Biochemist: The target is tRNA pseudouridine synthase B, an RNA-modifying enzyme, from candidate-phyla bacteria. The binder is a 125-residue nanobody, numbered sequentially rather than by an antibody scheme.

Target, possibly a single domain: MDRILLIDKPAGMTSHDVVDRVRRVFETRRVGHAGTLDPFATGLLIVGVGDATKRLQSYVGMDKTYEATARLGATSDTFDPEGVVTATVGAIHELPLRDIERVLDLFRGGYEQKAPLHSAKKVGGKKLYELARKGTATEEMRPTKKVDVSELVVTDYTWPSLSFRVRCSSGTYIRSLADDIGRDLGCGAYLTGLRRSAIGDHRIEDATALEDLSGV

Starting binder: DVQLVESGGGLVQPGGSLRLSCAASGFTSSIKAEGWFRQAPGKEREFIGAIGVRSGSTYYAVSEKGRFTISRDNSKNTLYLQMNSLRPEDTAVYYCAAAVIGVTEVPLQSDYDYWGQGTLVTVSS

Predicted complex (target, then binder):
């Protein structure tokens, strides 16, 4: 069977775990995906089965849309809940929404983004997350890339929780965006929720939940 | 099971317009995507376009963009194909198809689980 699937990845699974589930359901090893989601994230994962795996590259380069939640007033070394979380000293007072909006304006349109230390990017032939786990990764090792941010909208704000929708170019790290927002606000932030709602015009509403996949 | 029944085919002059309908019945809540295909005499079945049932997102074969419009009335479980500026090479049997697994860009017939019997469109000069 040769198929492109829109899968709603649940939290707690890697993108590879989803691929393995699809391999079992479709009884083939010829399965791949178009664009990794972190284990804590949910949402749209495009999966190719059989010869359709040859078409996955056309989805990799598409813009992505995410619904994200950041926790203000604390940081995480991985920029997400799986890291070591440290409360920011002195960050005990609610910031007004207008300050949030002013900082978000720095990112609207795009910016030069550094990849997270805990990422699969390579530096000197080694994966950056491996160096970070050994304690040998430094801030200057984080590779920088210009990213486009065509939409960045606050969807809910109740201190210390900031939720937003972002549409961005391929290769944008929402974990980095949350950390960068917190840094510019002066209170720190890390990503506590992430859901990919679209890849290009392909939307999560049309996806199949992973638990709803069944053999023929 | 899902059943699909096309209608609206017939004879039309070049430059004319025609609207095809595809009524779905049965377990229609299981449908994630629908599409239109056509098969001209002596040719393989070709993809025209598709729609995501929940999102309303539409996708078209490159050659058909601009002349054909896909829409769906979800309250009636009915898929439509509006064809404008018809040409003799549009003569074909037109099929609707439905997928129960979440796919929205599907050029292959094997990605669709249910098929209608087809409706003939003849564009005669």
């Amino acid at each position: 069977m040769d198929r492109i699937l829109l899968i709603d990845k649940p939290a707690g699974m890697t993108s590879h775990d989803v691929v393995d589930r699809v391999r079992r359901v479709f009884e083939t090893r010829r399965v791949g995906h178009a664009g990794t989601l972190d284990p804590f994230a949910t949402g749209l994962l495009i999966v190719g089965v059989g010869d359709a795996t040859k078409r996955l590259q056309s989805y990799v380069g598409m813009d992505k849309t995410y619904e994200a939640t950041a926790r203000l007033g604390a940081t995480s070394d991985t920029f997400d809940p799986e890291g070591v979380v440290t409360a920011t000293v002195g960050a005990i007072h609610e910031l007004p929404l207008r300050d949030i909006e002013r900082v978000l304006d720095l990112f609207r349109g795009g910016y030069e983004q550094k990849a997270p230390l805990h990422s699969a990017k390579k530096v000197g032939g080694k994966k950056l997350y491996e160096l970070a786990r050994k304690g040998t990764a430094t801030e200057e090792m984080r590779p920088t890339k210009k990213v486009d941010v065509s939409e960045l909208v606050v969807t809910d704000y109740t201190w210390p929780s900031l939720s937003f929708r972002v549409r961005c170019s391929s290769g944008t790290y929402i974990r980095s965006l949350a950390d960068d927002i917190g840094r510019d606000l002066g209170c720190g932030a890390y990503l506590t929720g992430l859901r990919r709602s679209a890849i290009g015009d392909h939307r999560i509403e049309d996806a199949t939940a992973l638990e709803d996949l069944s053999g023929v | 099971d899902v059943q699909l029944v096309e209608s609206g085919g017939g004879l039309v002059q070049p430059g004319g317009s025609l609207r095809l309908s595809c009524a779905a019945s049965g377990f229609t809540s299981s449908i994630k995507a629908e599409g239109w295909f056509r098969q001209a005499p002596g040719k393989e079945r070709e993809f025209i376009g598709a729609i995501g049932v929940r999102s309303g997102s539409t996708y078209y074969a490159v050659s058909e963009k601009g002349r054909f419009t896909i829409s769906r009335d979800n309250s009636k479980n009915t898929l439509y194909l509006q064809m404008n500026s018809l040409r003799p090479e549009d003569t074909a049997v037109y099929y609707c198809a439905a997928a129960v697994i979440g796919v929205t860009e599907v050029p292959l017939q094997s990605d669709y689980d249910y098929w209608g019997q087809g409706t003939l469109v003849t564009v005669s000069s």

What is the site like?

Structural biologist: It includes the target's strand from R3 to L6, nearby helix residues such as F26, R55 and Y59, and a stretch of loop and helix from H202 to V216. All structures and binding effects here are computed predictions, not measurements.

Biochemist: The first step is G52K in the binder's CDR2. The starting design has no reliable pose, so the glycine has no contacts to assign. Is the replacement beneficial, detrimental or neutral?

Structural biologist: Beneficial in the prediction, by a large margin. K52 rests against target D206. A positive side chain near that acid may help settle this sequence into a pose, though the contact hardly explains so large a gain. G52K enters the parent sequence, the best design so far.

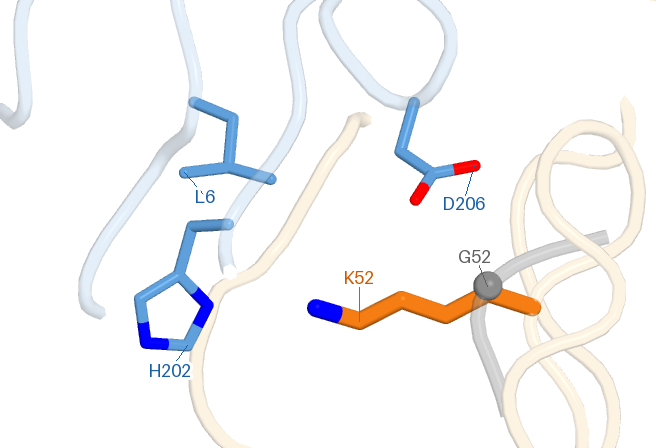
G52K near target L6, H202 and D206, with the old residue gray, the new one orange and target residues blue. The close-ups each come from a single predicted structure, whose polar contacts are dashed; the text follows the consensus of the predictions, so the two can differ.

Biochemist: In CDR1, K32 hydrogen-bonds to the backbone of target A207. Does K32W make the binder stickier?

Structural biologist: No, it is predicted to be far less sticky. W32 lies against target D206 and bonds to its backbone instead. Binder V103 and D111 gain contacts with target R3, but binder S55, I101 and E105 lose contacts with D206, L5 and Y59, respectively. The bulky ring probably shifts the binder, and K32 stays.

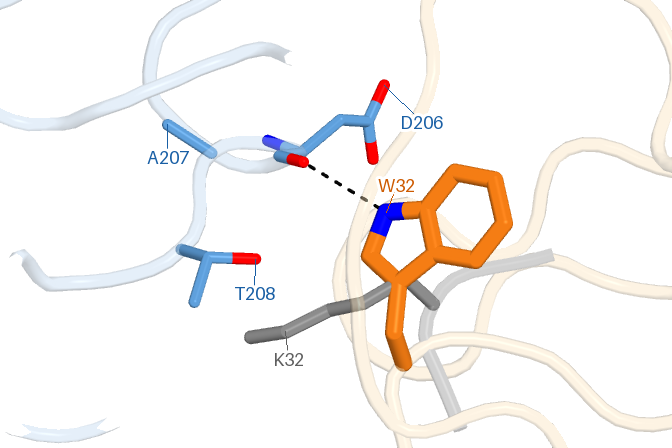
K32W beside target D206, A207 and T208.

Biochemist: D113 in CDR3 forms a salt bridge with target R3. Is D113F favourable for binding?

Structural biologist: No, it is modelled as unfavourable. F113 finds no lasting contact. Other CDR3 residues gather against R3, while binder I101 loses target L5 and binder E105 loses its bond to Y59. The charge pair likely helps position the loop, which a neutral ring cannot do in the same way. D113 stays.

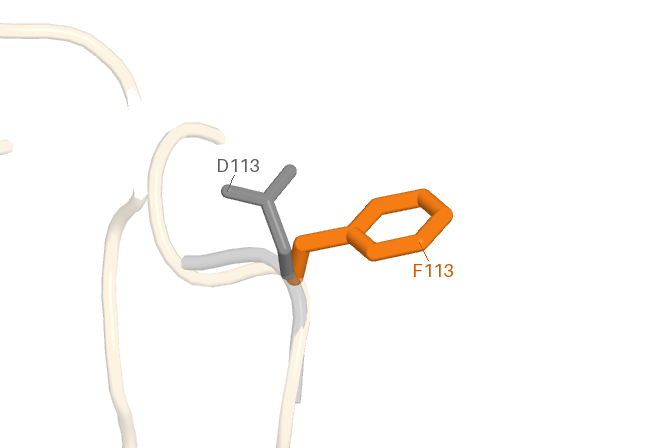
D113F, with the old binder laid onto the new pose and no target residue close enough to draw.

Biochemist: Neither E34 in CDR1 nor P107 in CDR3 touches the target consistently. With E34Q and P107Y together, does the binder become less sticky?

Structural biologist: No, it is expected to become far stickier, and both replacements join the parent sequence. Neither new residue makes a steady contact, so the contacts don't explain the gain. An effect on loop shape is possible, but neither replacement can be credited alone.

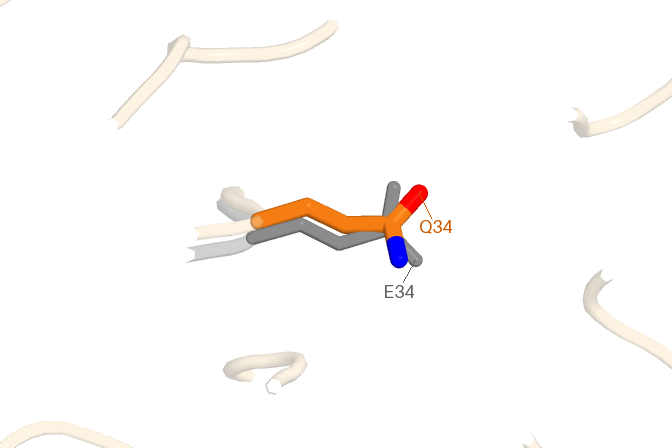
E34Q, with no target residue close enough to draw.

Biochemist: The backbone of D111 in CDR3 hydrogen-bonds to target R3. How does D111S alter the interaction?

Structural biologist: The predicted interaction is enhanced. S111 keeps that bond, and neighbouring S110 gains hydrogen bonds to target D2 and R3, although binder T104 loses touch with target I46. Removing a negative charge may let the loop approach the acidic D2 more easily. D111S is carried forward.

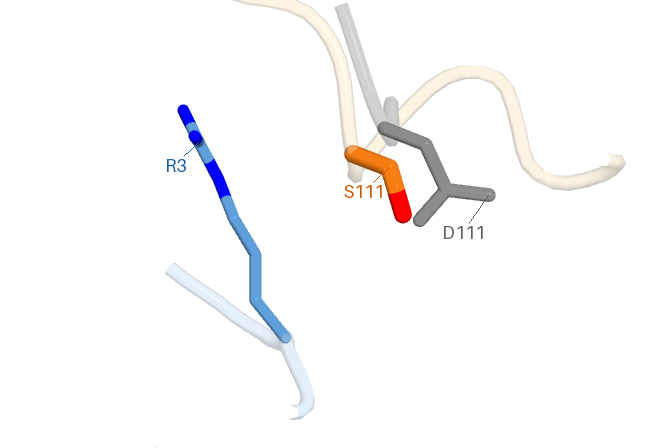
D111S beside target R3.

Biochemist: The next step pairs T104A with Y112K in CDR3. T104 makes a backbone-to-backbone bond with target I4, nestles against I4, L6, Y59 and H202, and hydrogen-bonds to Y59. Y112 only grazes target R3. Beneficial, detrimental or neutral?

Structural biologist: Strongly detrimental, as computed. A104 keeps the backbone bond and the packing partners but has no hydroxyl for Y59, which bonds to binder E105 instead. K112 reaches target V216, and binder S110 trades its bonds to D2 and R3 for contact with target M1. Either replacement could be responsible, and neither is kept.

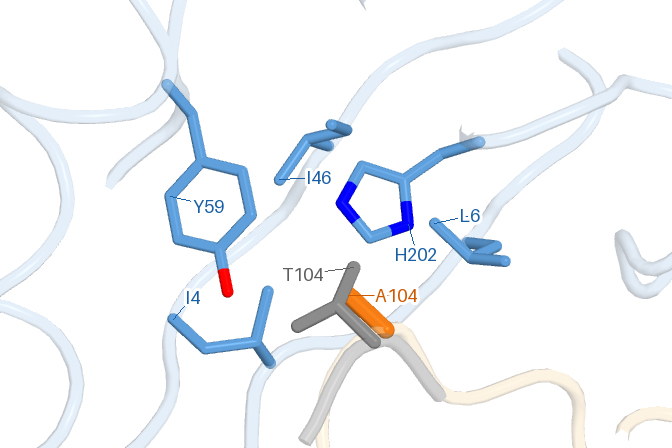
T104A among target I4, L6, I46, Y59 and H202.

Biochemist: V53 in CDR2 brushes target D206, and V100 in CDR3 brushes target T208 and V216. Do V53G and V100Y make the binder stickier?

Structural biologist: No, less sticky in the prediction. G53 still skims D206 and Y100 skims only T208, while the backbone of binder R54 gains a bond to D206. Glycine may loosen CDR2, or tyrosine may fit poorly, but these faint contacts don't settle it. Both valines stay.

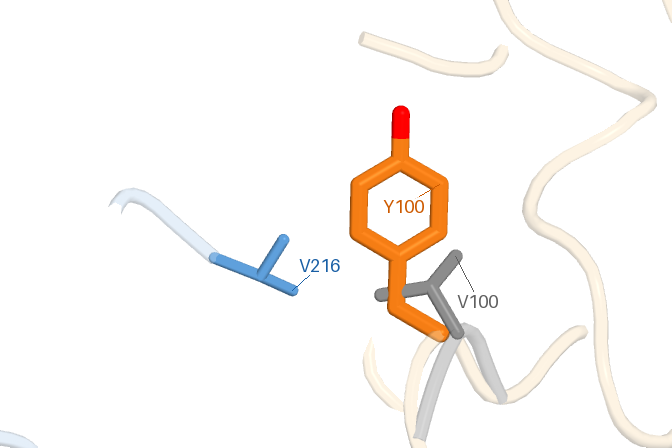
V100Y beside target V216.

Biochemist: S55 in CDR2 hydrogen-bonds to target D206 through both backbone and side chain. V103 in CDR3 lightly touches the target strand from R3 to L6. Is S55Y with V103A favourable?

Structural biologist: No, the pair is modelled as highly unfavourable and is dropped. Y55 lies against target R203 and E205 and keeps the backbone bond to D206, but the side-chain bond is gone. A103 contacts R3. Tyrosine probably holds its hydroxyl too far out to replace serine's, though trimming the valine may also cost something.

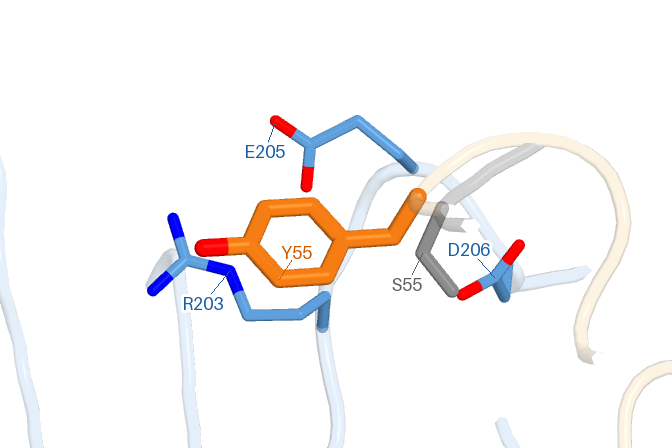
S55Y beside target R203, E205 and D206.

Biochemist: S110 in CDR3 bonds to the backbone of target D2, and its own backbone bonds to target R3. With S110D, does the binder become less sticky?

Structural biologist: No, it is predicted to be about equally sticky. D110 loses both bonds and sits near the like charge of D2, which suggests that those bonds contribute little. The parent sequence keeps S110.

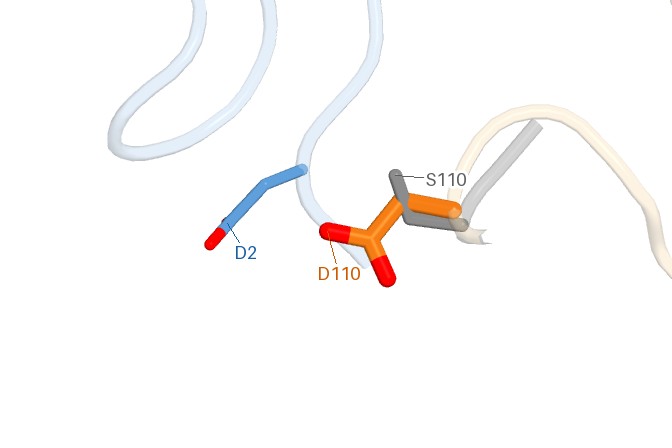
S110D beside target D2.

Biochemist: G102 in CDR3 uses its backbone to bond with target T208 and with the backbone of target L6. How does G102N alter the interaction?

Structural biologist: The computed interaction is greatly diminished. N102 keeps the L6 bond, presses against L6 and D206, and bonds to the D206 backbone. However, the T208 bond disappears, as do those from binder K52 to target H202 and from binder S110 to target D2. There seems to be too little room for this side chain, so G102 stays.

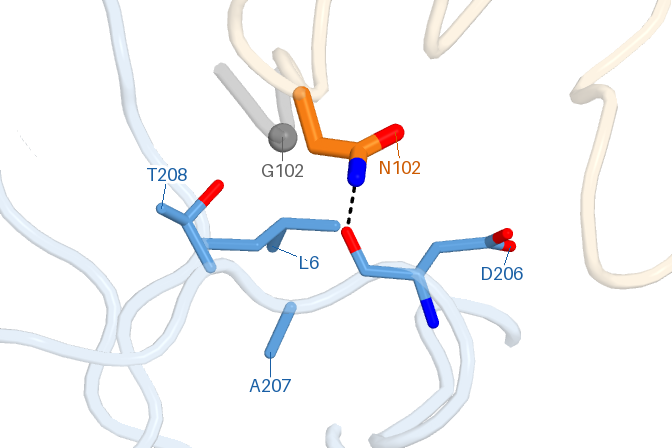
G102N among target L6, D206, A207 and T208.

Biochemist: In the current parent sequence, K32 bonds to the backbone of target A207 and leans on T208. Which label fits K32M: beneficial, detrimental or neutral?

Structural biologist: Neutral, by prediction. M32 contacts target D206 instead, and binder S110 loses its bond to R3. Since methionine is tolerated and tryptophan is not, a slender, flexible shape probably matters more here than charge. With no clear gain, K32 remains.

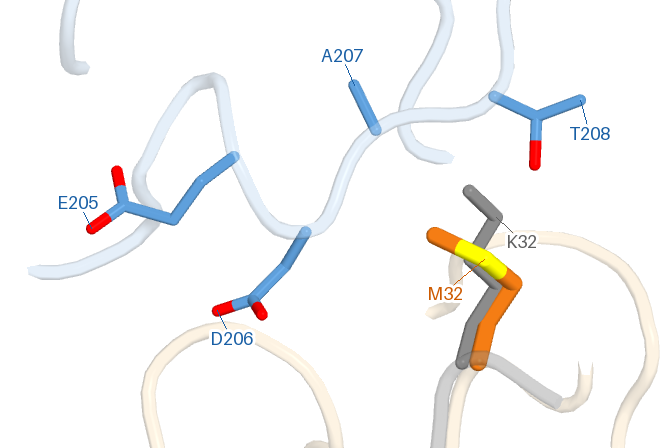
K32M near target E205, D206, A207 and T208.

Biochemist: Back to binder S110, with its bonds to target D2 and R3. Does S110G make the binder stickier?

Structural biologist: No, the expected stickiness is about the same. G110 keeps the backbone bond to R3 but has no hydroxyl for D2. As with aspartate, the serine side chain looks dispensable, though it stays in the parent sequence.

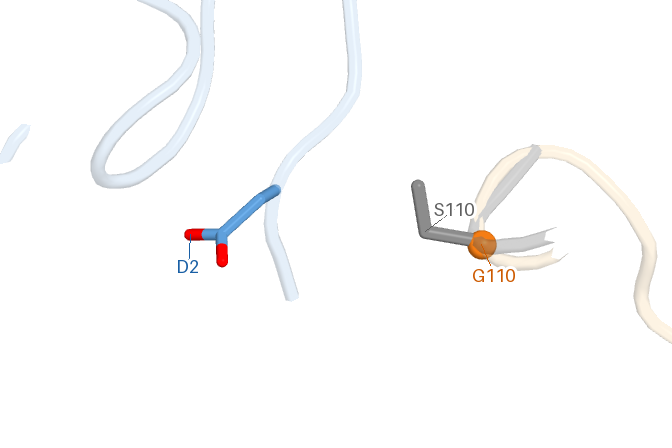
S110G beside target D2.

Biochemist: Binder V53 has only glancing contact with target D206, as does binder V100 with T208 and V216. Is V53N with V100L favourable?

Structural biologist: It is modelled as neither favourable nor harmful. N53 still just reaches D206, L100 settles against V216, and the backbone of binder R54 bonds to D206. That bond also appears with the poorer glycine and tyrosine pair, so it is unlikely to decide much. The parent sequence is unchanged.

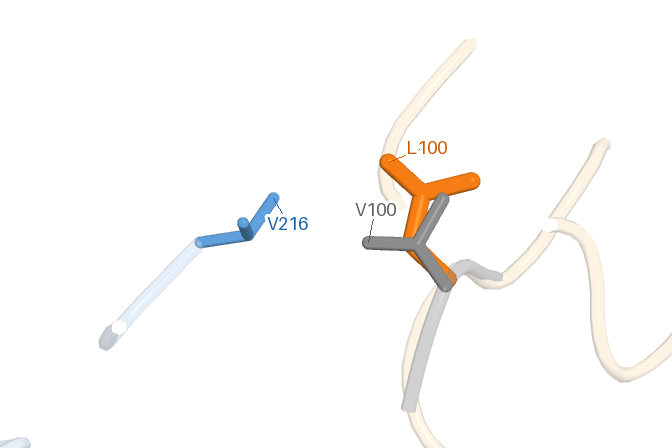
V100L beside target V216.

Biochemist: K52 in CDR2 now hydrogen-bonds to target H202 and rests on D206. With the reversal K52G, does the binder become less sticky?

Structural biologist: No, it is predicted to be about as sticky. G52 loses the H202 bond and scarcely meets D206. Binder R54 gains a backbone bond to D206, and S110 loses its bond to target D2. Lysine helps greatly in the starting sequence yet seems dispensable here, perhaps because the later replacements hold the pose without it. K52 is retained.

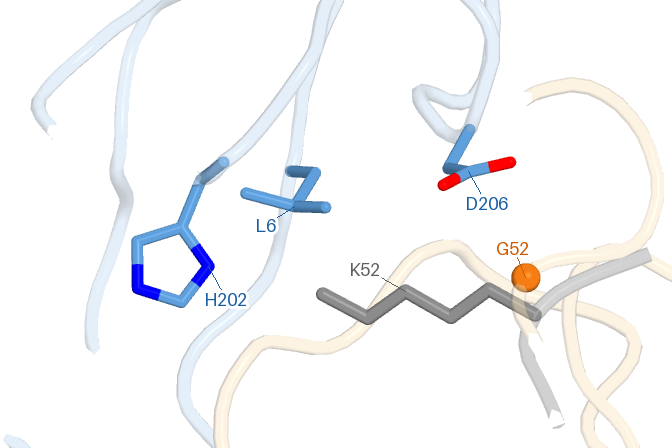
K52G near target L6, H202 and D206.

Biochemist: Which design is best overall?

Structural biologist: The one carrying G52K, E34Q, P107Y and D111S. Its predicted binding is far better than the start's, and its interface is modelled with confidence.

Final binder: DVQLVESGGGLVQPGGSLRLSCAASGFTSSIKAQGWFRQAPGKEREFIGAIKVRSGSTYYAVSEKGRFTISRDNSKNTLYLQMNSLRPEDTAVYYCAAAVIGVTEVYLQSSYDYWGQGTLVTVSS

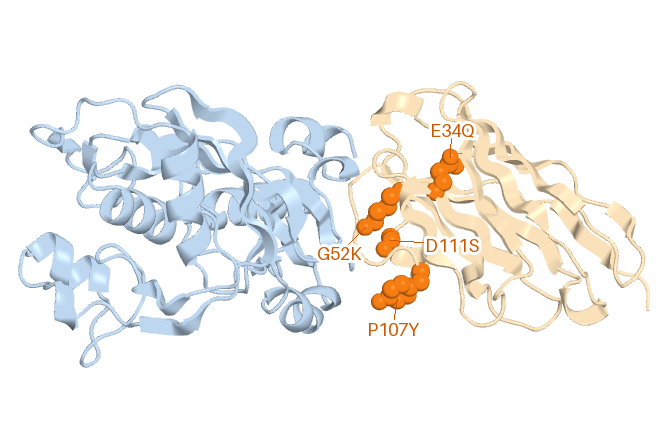
The final complex, with the target pale blue, the binder pale orange and side chains that differ from the start as orange spheres.

Biochemist: So what does this target want from a binder?

Structural biologist: The predictions favour a CDR3 that pairs its backbone with the target strand, G102 with L6 and T104 with I4. Glycine suits position 102, and threonine at 104 offers both packing and a hydroxyl for target Y59. Hydrophobic I101 covers target L5, F26, L213 and V216, while the binder's acidic D113 and E105 meet target R3 and R55. I101 and E105 are never replaced, so their roles rest on contacts alone.

Around target D206 to T208, the predictions favour a slender side chain at binder position 32 and, less certainly, a small hydrogen-bond donor at 55. They also favour serine over aspartate at 111, and Q34 with Y107 as a pair. Lysine at 52 helps early but appears optional later, and position 110 is tolerant.

They argue against a bulky ring at 32, adding a side chain at 102 and losing the acid at 113. T104A, S55Y and V100Y also warrant caution, though each fares badly only in a test alongside another replacement.